# Minibinder variants against a Rubritalea CdiI immunity protein

The target was the CdiI immunity protein domain-containing protein from Rubritalea.

Target sequence: MDFIAAWFPDADLMGFETDEVVVKRYREVTPAEEVQKSLDELDDMLSKDTLPLELIDDRAWRTFDHQEEAREWLTTIRNALASPV

Starting binder: SKEERRRVVKEVLRKIIEKLDEKGLTKEPSLDYAIAGLLSAIRSFLEKYVGKAYKLLDIVVEEIDKVNPELGVEALEGLIERVEARLSEVVANN

Predicted starting complex, target first:
């Protein structure tokens, strides 16, 4: 949650127009060990049957009405984070 | 309401980013890690103490004014420490 909570609520203020840009910049400026930790945390969240929608809203300011929407978003972020440059 | 609190928090963070930009701290992409950390720390205080948001803003602005931008990431790390210490003190002293 630390990656998502730090990098997504204020992305617009930092000039990041899309989630892909956020993830790209995070990878570029973040130590590889920390990036791997964030990836592991996303995989752990995605391994669960139920995503914490209220926590995601509170920490990342991303509101999802349905589990499927949140899972799709997190999967997109996780895949972008795992991609080589 | 939640939406009103988020509007206040966003407005204060916007002013903080503007102040960082005035100091030239937003132009180097390599500083974005530290800036994200700074905003996250400040957001934690703002969300919990939204009634004091503009008082907290004044303190953050004072600390940013002290920054030597030539120190790069070290300046931002020092700023984070000073901001956390001062904001903690303010909210503890209601």
């Amino acid at each position: 949650m630390d990656f998502i909570a730090a990098w997504f609520p204020d992305a617009d203020l930092m000039g990041f127009e899309t989630d892909e840009v956020v993830v790209k910049r995070y990878r570029e400026v973040t130590p590889a060990e920390e990036v791997q930790k964030s990836l592991d945390e996303l995989d752990d969240m995605l391994s669960k049957d139920t995503l914490p929608l209220e926590l995601i809203d509170d920490r990342a300011w991303r509101t999802f009405d349905h589990q499927e929407e949140a899972r799709e978003w997190l999967t997109t972020i996780r895949n972008a984070l795992a991609s080589p440059v | 309401s939640k939406e009103e609190r988020r509007r206040v928090v966003k407005e204060v963070l916007r002013k903080i980013i503007e102040k960082l930009d005035e100091k030239g701290l937003t132009k180097e992409p390599s500083l974005d890690y530290a800036i994200a950390g700074l905003l996250s720390a400040i957001r934690s205080f703002l969300e919990k103490y939204v009634g004091k948001a503009y008082k907290l803003l004044d303190i953050v602005v004072e600390e940013i004014d002290k920054v030597n931008p030539e120190l790069g990431v070290e300046a931002l790390e020092g700023l984070i420490e000073r901001v956390e210490a001062r904001l903690s003190e303010v909210v503890a002293n209601n």

All structures and binding changes were predicted computationally, and none was measured in the lab.

## 1. S40A

Binder S40, in helix 2, rested against target A6. Once S40A was made, the predicted interaction was preserved, and the starting design remained the reference. Alanine kept the contact, suggesting that the hydroxyl contributed little.

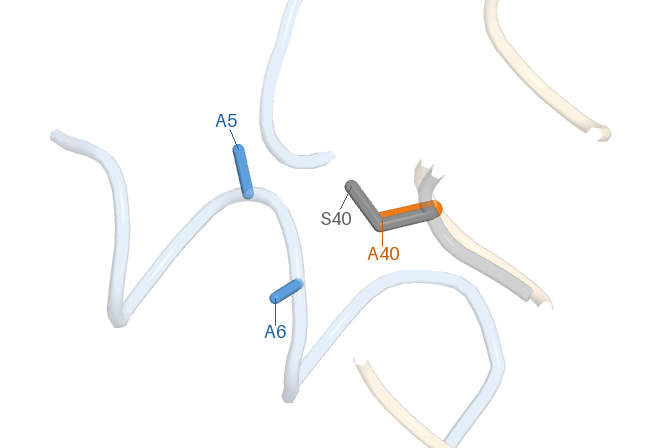
S40A beside target A5 and A6, with the old side chain gray, the new one orange and target residues blue. Throughout, dashed lines are the polar contacts of just the one model drawn; the text goes by what most predictions agree on, which may be fewer bonds.

## 2. D32E

Binder D32, in helix 2, touched target M14 and formed a salt bridge with target R25. Binding was modelled for D32E, which hurt it severely. No reliable pose emerged, but the longer acid may have placed its charge poorly among nonpolar neighbours.

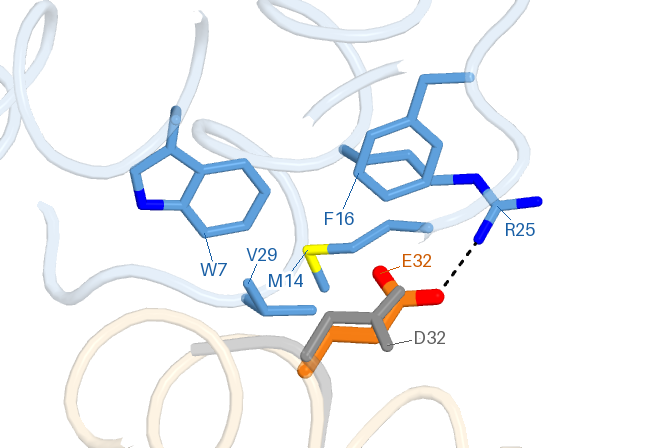
D32E with target W7, M14, F16, R25 and V29.

## 3. R43G

Binder R43, also in helix 2, lay against target P9 and W61 and paired with target D10. The R43G mutation greatly compromised predicted affinity. The binder had no dependable placement, plausibly because glycine offered neither the charge nor the long stem.

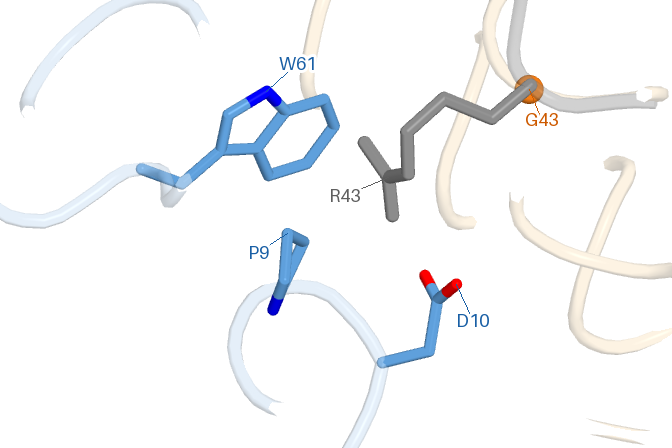
R43G with target P9, D10 and W61.

## 4. Y33W

Binder Y33, in helix 2, packed against target V29, T30 and E34 and hydrogen-bonded to E34. Given Y33W, the binder was expected to bind far worse. Its pose was uncertain, and the larger, rigid ring may have been unable to present a hydrogen-bond donor to E34.

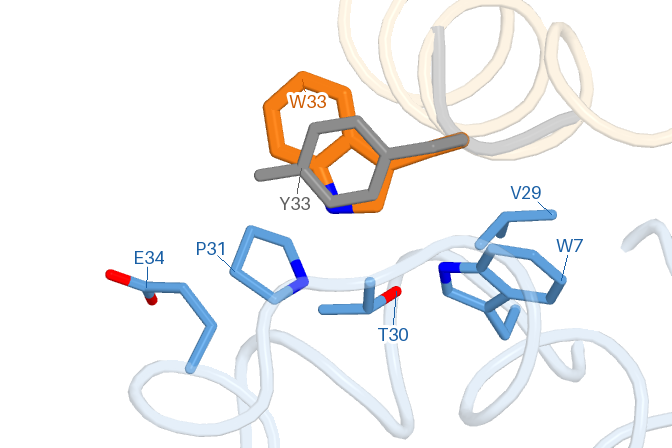
Y33W with target W7, V29, T30 and E34.

## 5. R43E

R43E reversed the charge of the binder residue that touched target P9, D10 and W61. Carrying it, the design was predicted to be a much weaker binder than the reference. No convincing complex formed, probably because an acid replaced the salt bridge to D10 with repulsion.

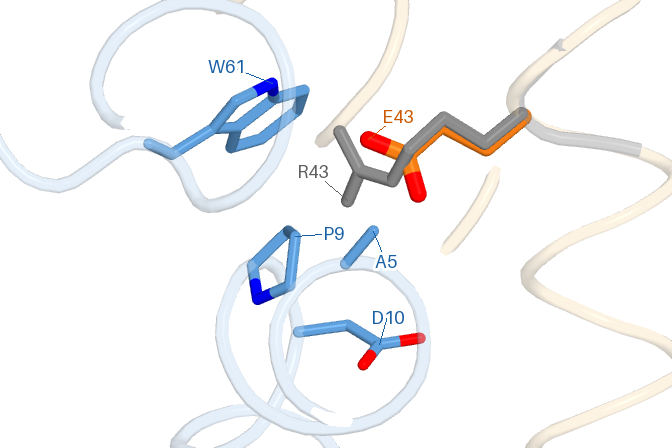
R43E with target P9, D10 and W61.

## 6. A36I

Binder A36, in helix 2, contacted target W7 and M14. For the A36I variant, the computed result was a gain in binding, and it became the reference.

Isoleucine kept both contacts and reached target A6, likely filling this hydrophobic patch more completely. The gain came despite binder L39 leaving target M14 and binder S40 leaving A6.

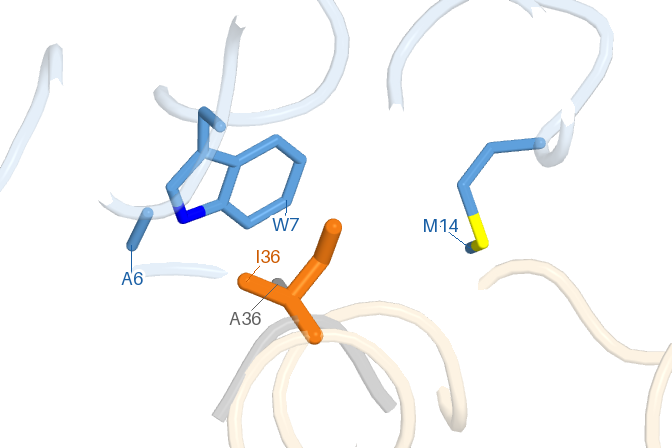
A36I with target A6, W7 and M14.

## 7. Y33F

Y33F removed the hydroxyl from the binder ring that met target V29, T30 and E34. Once it was made, the predicted interaction was badly undermined. Phenylalanine retained only V29, and binder P29 lost target R25. The hydrogen bond to E34 apparently helped hold this end of the helix.

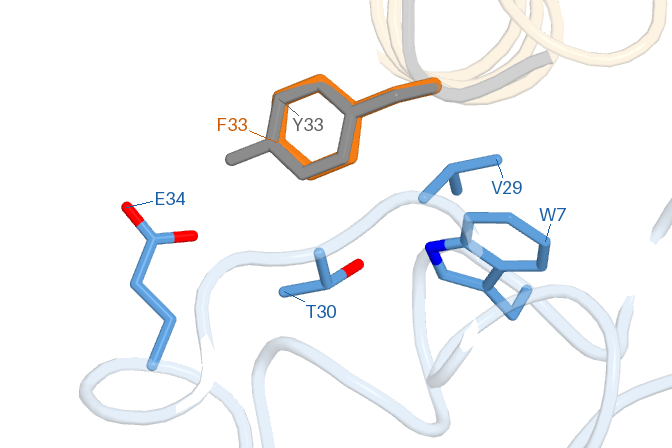
Y33F with target V29, T30 and E34.

## 8. R14Q, D32L and Y33F

Binder R14, in helix 1, touched target L13, while D32 met target M14 and R25, and Y33 met target V29, T30 and E34. Binding was modelled for R14Q, D32L and Y33F together, which hurt it greatly.

Q14 kept L13, and L32 traded the salt bridge for packing against target W7, F16, R25 and V29. F33 again held only V29. Since Y33F alone was so costly, the result said little about the other two mutations.

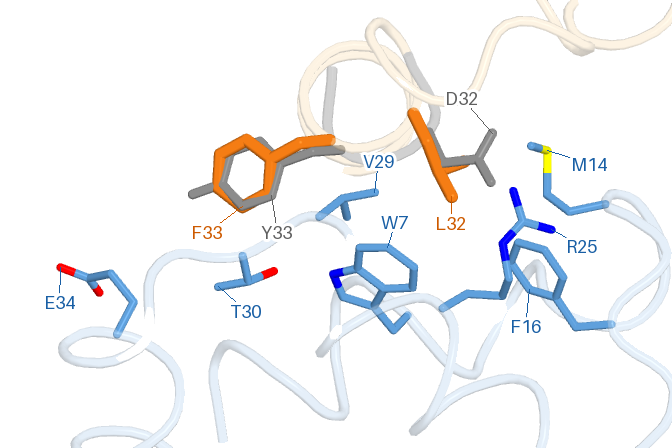
D32L and Y33F with target W7, F16, R25, V29 and E34.

## 9. V9M, K10R and Y33F

In helix 1, binder V9 and K10 both touched target W61. K10 also contacted target L13, paired with D12 and hydrogen-bonded to the P9 backbone, while binder Y33 bonded to target E34. Together, V9M, K10R and Y33F compromised predicted affinity.

M9 kept W61, R10 kept all but the backbone bond, and F33 touched V29 and T30 without reaching E34. The loss was smaller than with Y33F alone, but neither helix 1 mutation could be credited individually.

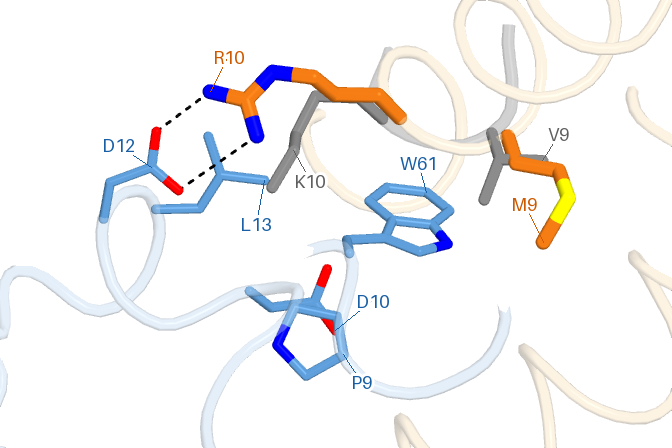
K10R and V9M with target P9, D12, L13 and W61.

## 10. D32P, L39I and E47D

Along helix 2, binder D32 met target M14 and R25, L39 touched target D10, and E47 hydrogen-bonded to target W61. Given D32P, L39I and E47D, the binder was expected to bind much worse.

P32 made no lasting contact, I39 kept D10, and D47 touched W61 without the hydrogen bond. Binder Y33 also lost its bond to target E34. Proline may have distorted the helix, although no mutation was isolated.

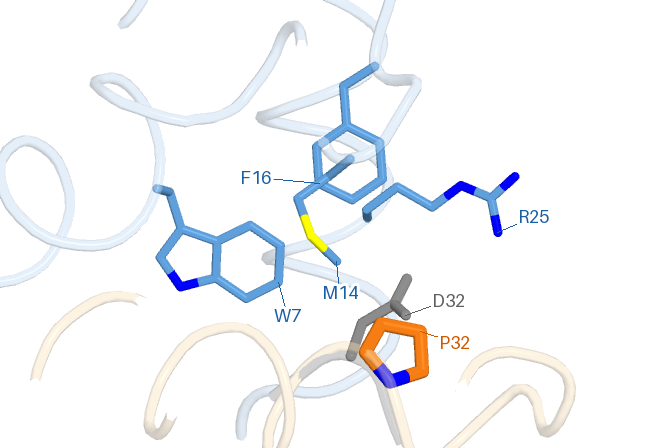
D32P with target W7, M14, F16 and R25.

## 11. R6V

Binder R6, in helix 1, formed salt bridges with target D57 and D58, hydrogen-bonded to the D57 backbone and lay against W61. Carrying R6V, the design was predicted to be a far weaker binder. It had no trustworthy pose, presumably because a short, uncharged side chain could not engage the acidic patch.

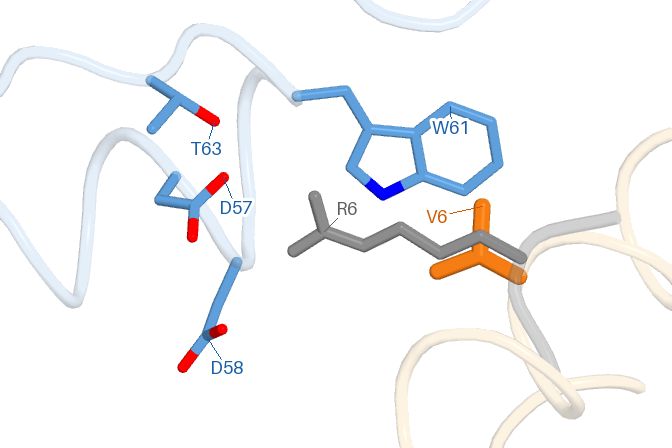
R6V with target D57, D58 and W61.

## 12. Y33R

Y33R replaced the binder tyrosine that contacted target V29, T30 and E34. The computed result for binding was parity with the reference, which stayed unchanged. Arginine packed against target W7 and V29 and formed a salt bridge with E34. A well-placed polar partner for E34 therefore seemed more important than an aromatic ring.

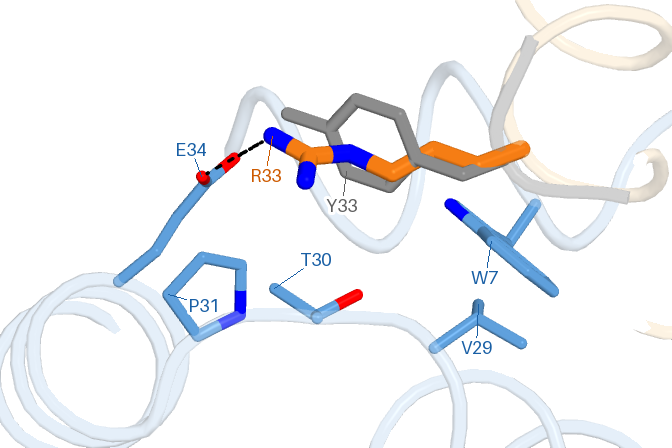
Y33R with target W7, V29, T30 and E34.

## 13. R6L

R6L put a larger hydrophobic residue than valine where the binder's arginine met target D57, D58 and W61. Once it was made, the predicted interaction was severely undermined. The pose was again unresolved, suggesting that nonpolar bulk could not replace the charge and hydrogen bonding.

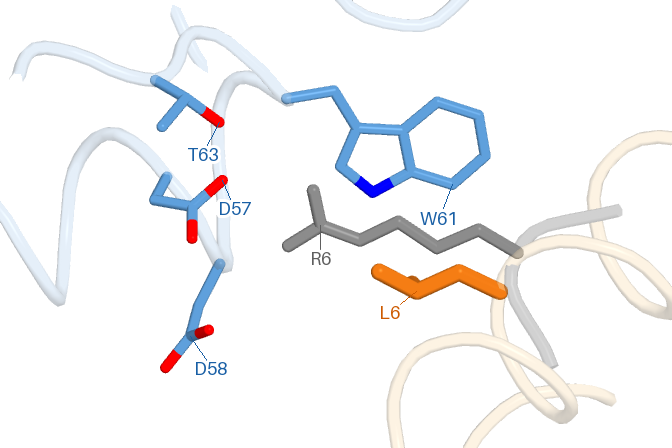
R6L with target D57, D58 and W61.

## 14. I17M

Binder I17, in helix 1, only grazed target L13 and M14. Binding was modelled for I17M, which neither helped nor hurt it, so the mutation was not kept. Methionine packed against both residues, but this closer contact brought no evident benefit.

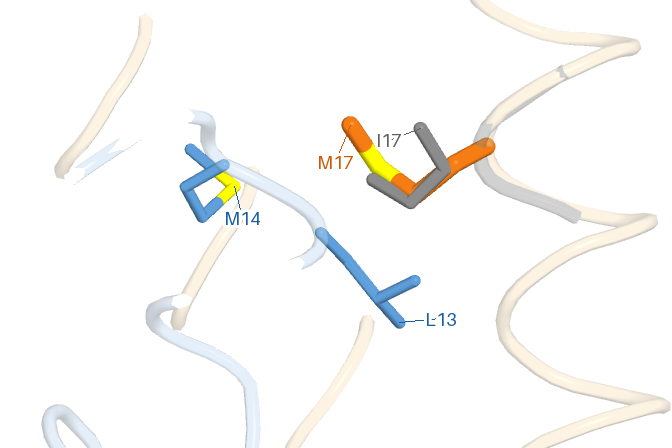
I17M with target L13 and M14.

## 15. D32E, I36A and V50E

Binder D32 met target M14 and R25, I36 covered target A6, W7 and M14, and V50, in a loop, had no consistent contact. Together, D32E, I36A and V50E sharply compromised predicted affinity.

No reliable pose remained. The variant undid A36I and repeated a mutation that had been damaging alone, which probably sufficed and left the effect of V50E unknown.

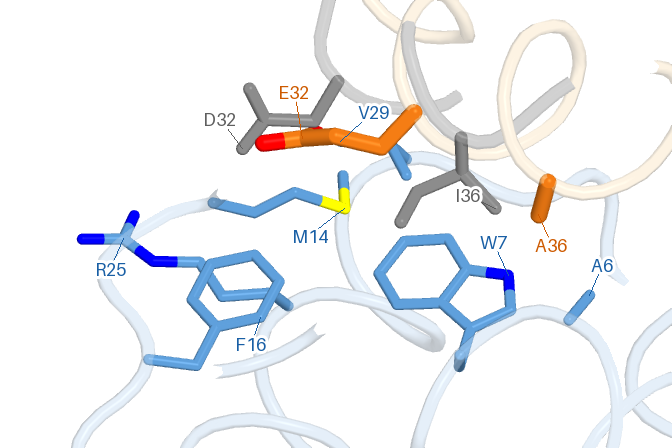
D32E and I36A with target A6, W7, M14 and R25.

## 16. I17K, D32L and Y33R

Binder I17 brushed target L13 and M14, D32 paired with target R25, and Y33 bonded to target E34. Given I17K, D32L and Y33R, the binder was expected to bind better, and this variant became the reference.

K17 packed against L13 and M14, and L32 against target W7, F16, R25 and V29. R33 touched V29 and T30 and formed a salt bridge with E34. The gain came although binder R6 lost its salt bridge to target D58 and binder K10 lost its bonds to target P9 and D12.

Y33R alone had been neutral, so the benefit probably involved the other mutations, which were never tested singly. Leucine plausibly suited the nonpolar patch, and unlike in variant 8, its neighbour still engaged E34.

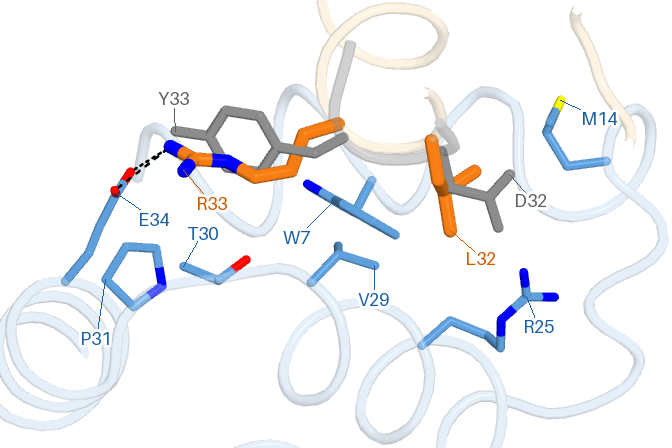
D32L and Y33R with target W7, R25, V29, T30 and E34.

## 17. R43A

Binder R43 still contacted target P9, D10 and W61. Carrying R43A, the design was predicted to be a much weaker binder than the reference. Alanine kept only W61, and new contacts from binder K2 to target D58 and binder L13 to W61 did not compensate. Because alanine favors helices, the missing charge and reach were the likelier cause.

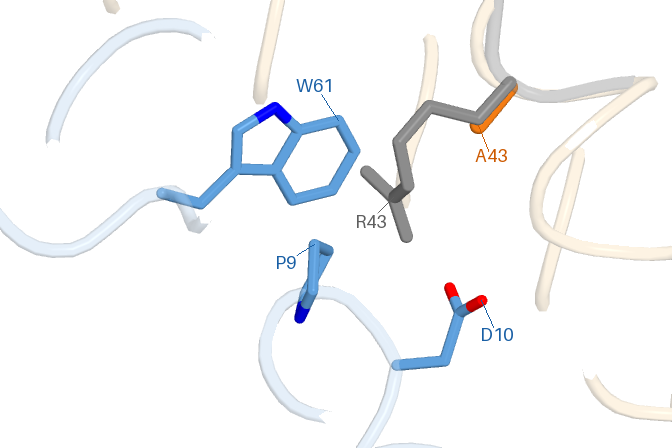
R43A with target P9, D10 and W61.

## 18. L56M

Binder L56, in helix 3, had no persistent contact with the target. For the L56M variant, computed binding was level with the reference, which was retained. Methionine also stayed clear of the target, which likely explained the indifference.

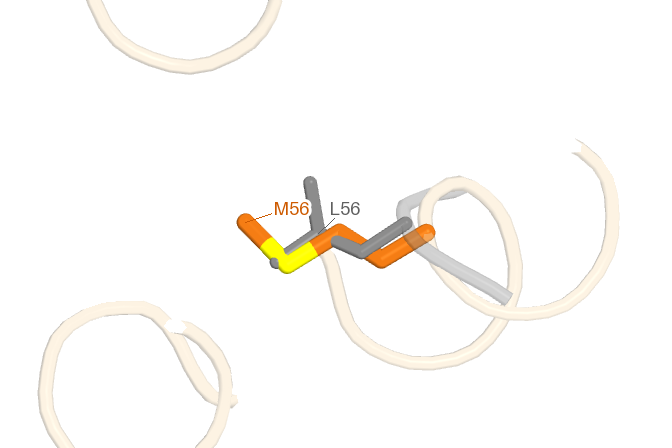
L56M, with no target residue close enough to be drawn.

## The final design and what the target wants

The best design was variant 16, carrying I17K, D32L, Y33R and A36I. It had a confidently modelled interface and was predicted to bind far better than the start.

Final binder: SKEERRRVVKEVLRKIKEKLDEKGLTKEPSLLRAIIGLLSAIRSFLEKYVGKAYKLLDIVVEEIDKVNPELGVEALEGLIERVEARLSEVVANN

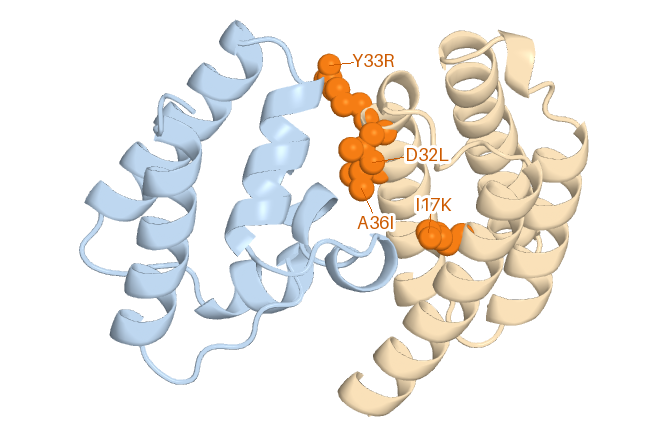
The final complex, with the target pale blue, the binder pale orange and side chains that differ from the start as orange spheres.

The predictions favored arginine at binder positions 6 and 43, each pairing with a target acid, D57 and D10 respectively, while lying against target W61. Position 33 needed a polar partner for target E34, supplied by tyrosine or arginine.

Between these anchors, the predictions favored hydrophobic packing: isoleucine at binder 36 against target A6 and W7 and, in combination with K17 and R33, leucine at 32 against target W7, F16 and V29. Binder positions 17, 40 and 56 tolerated the conservative changes tried.

The predictions argued against valine or leucine at binder 6, small or acidic residues at 43, phenylalanine or tryptophan at 33, and glutamate or possibly proline at 32.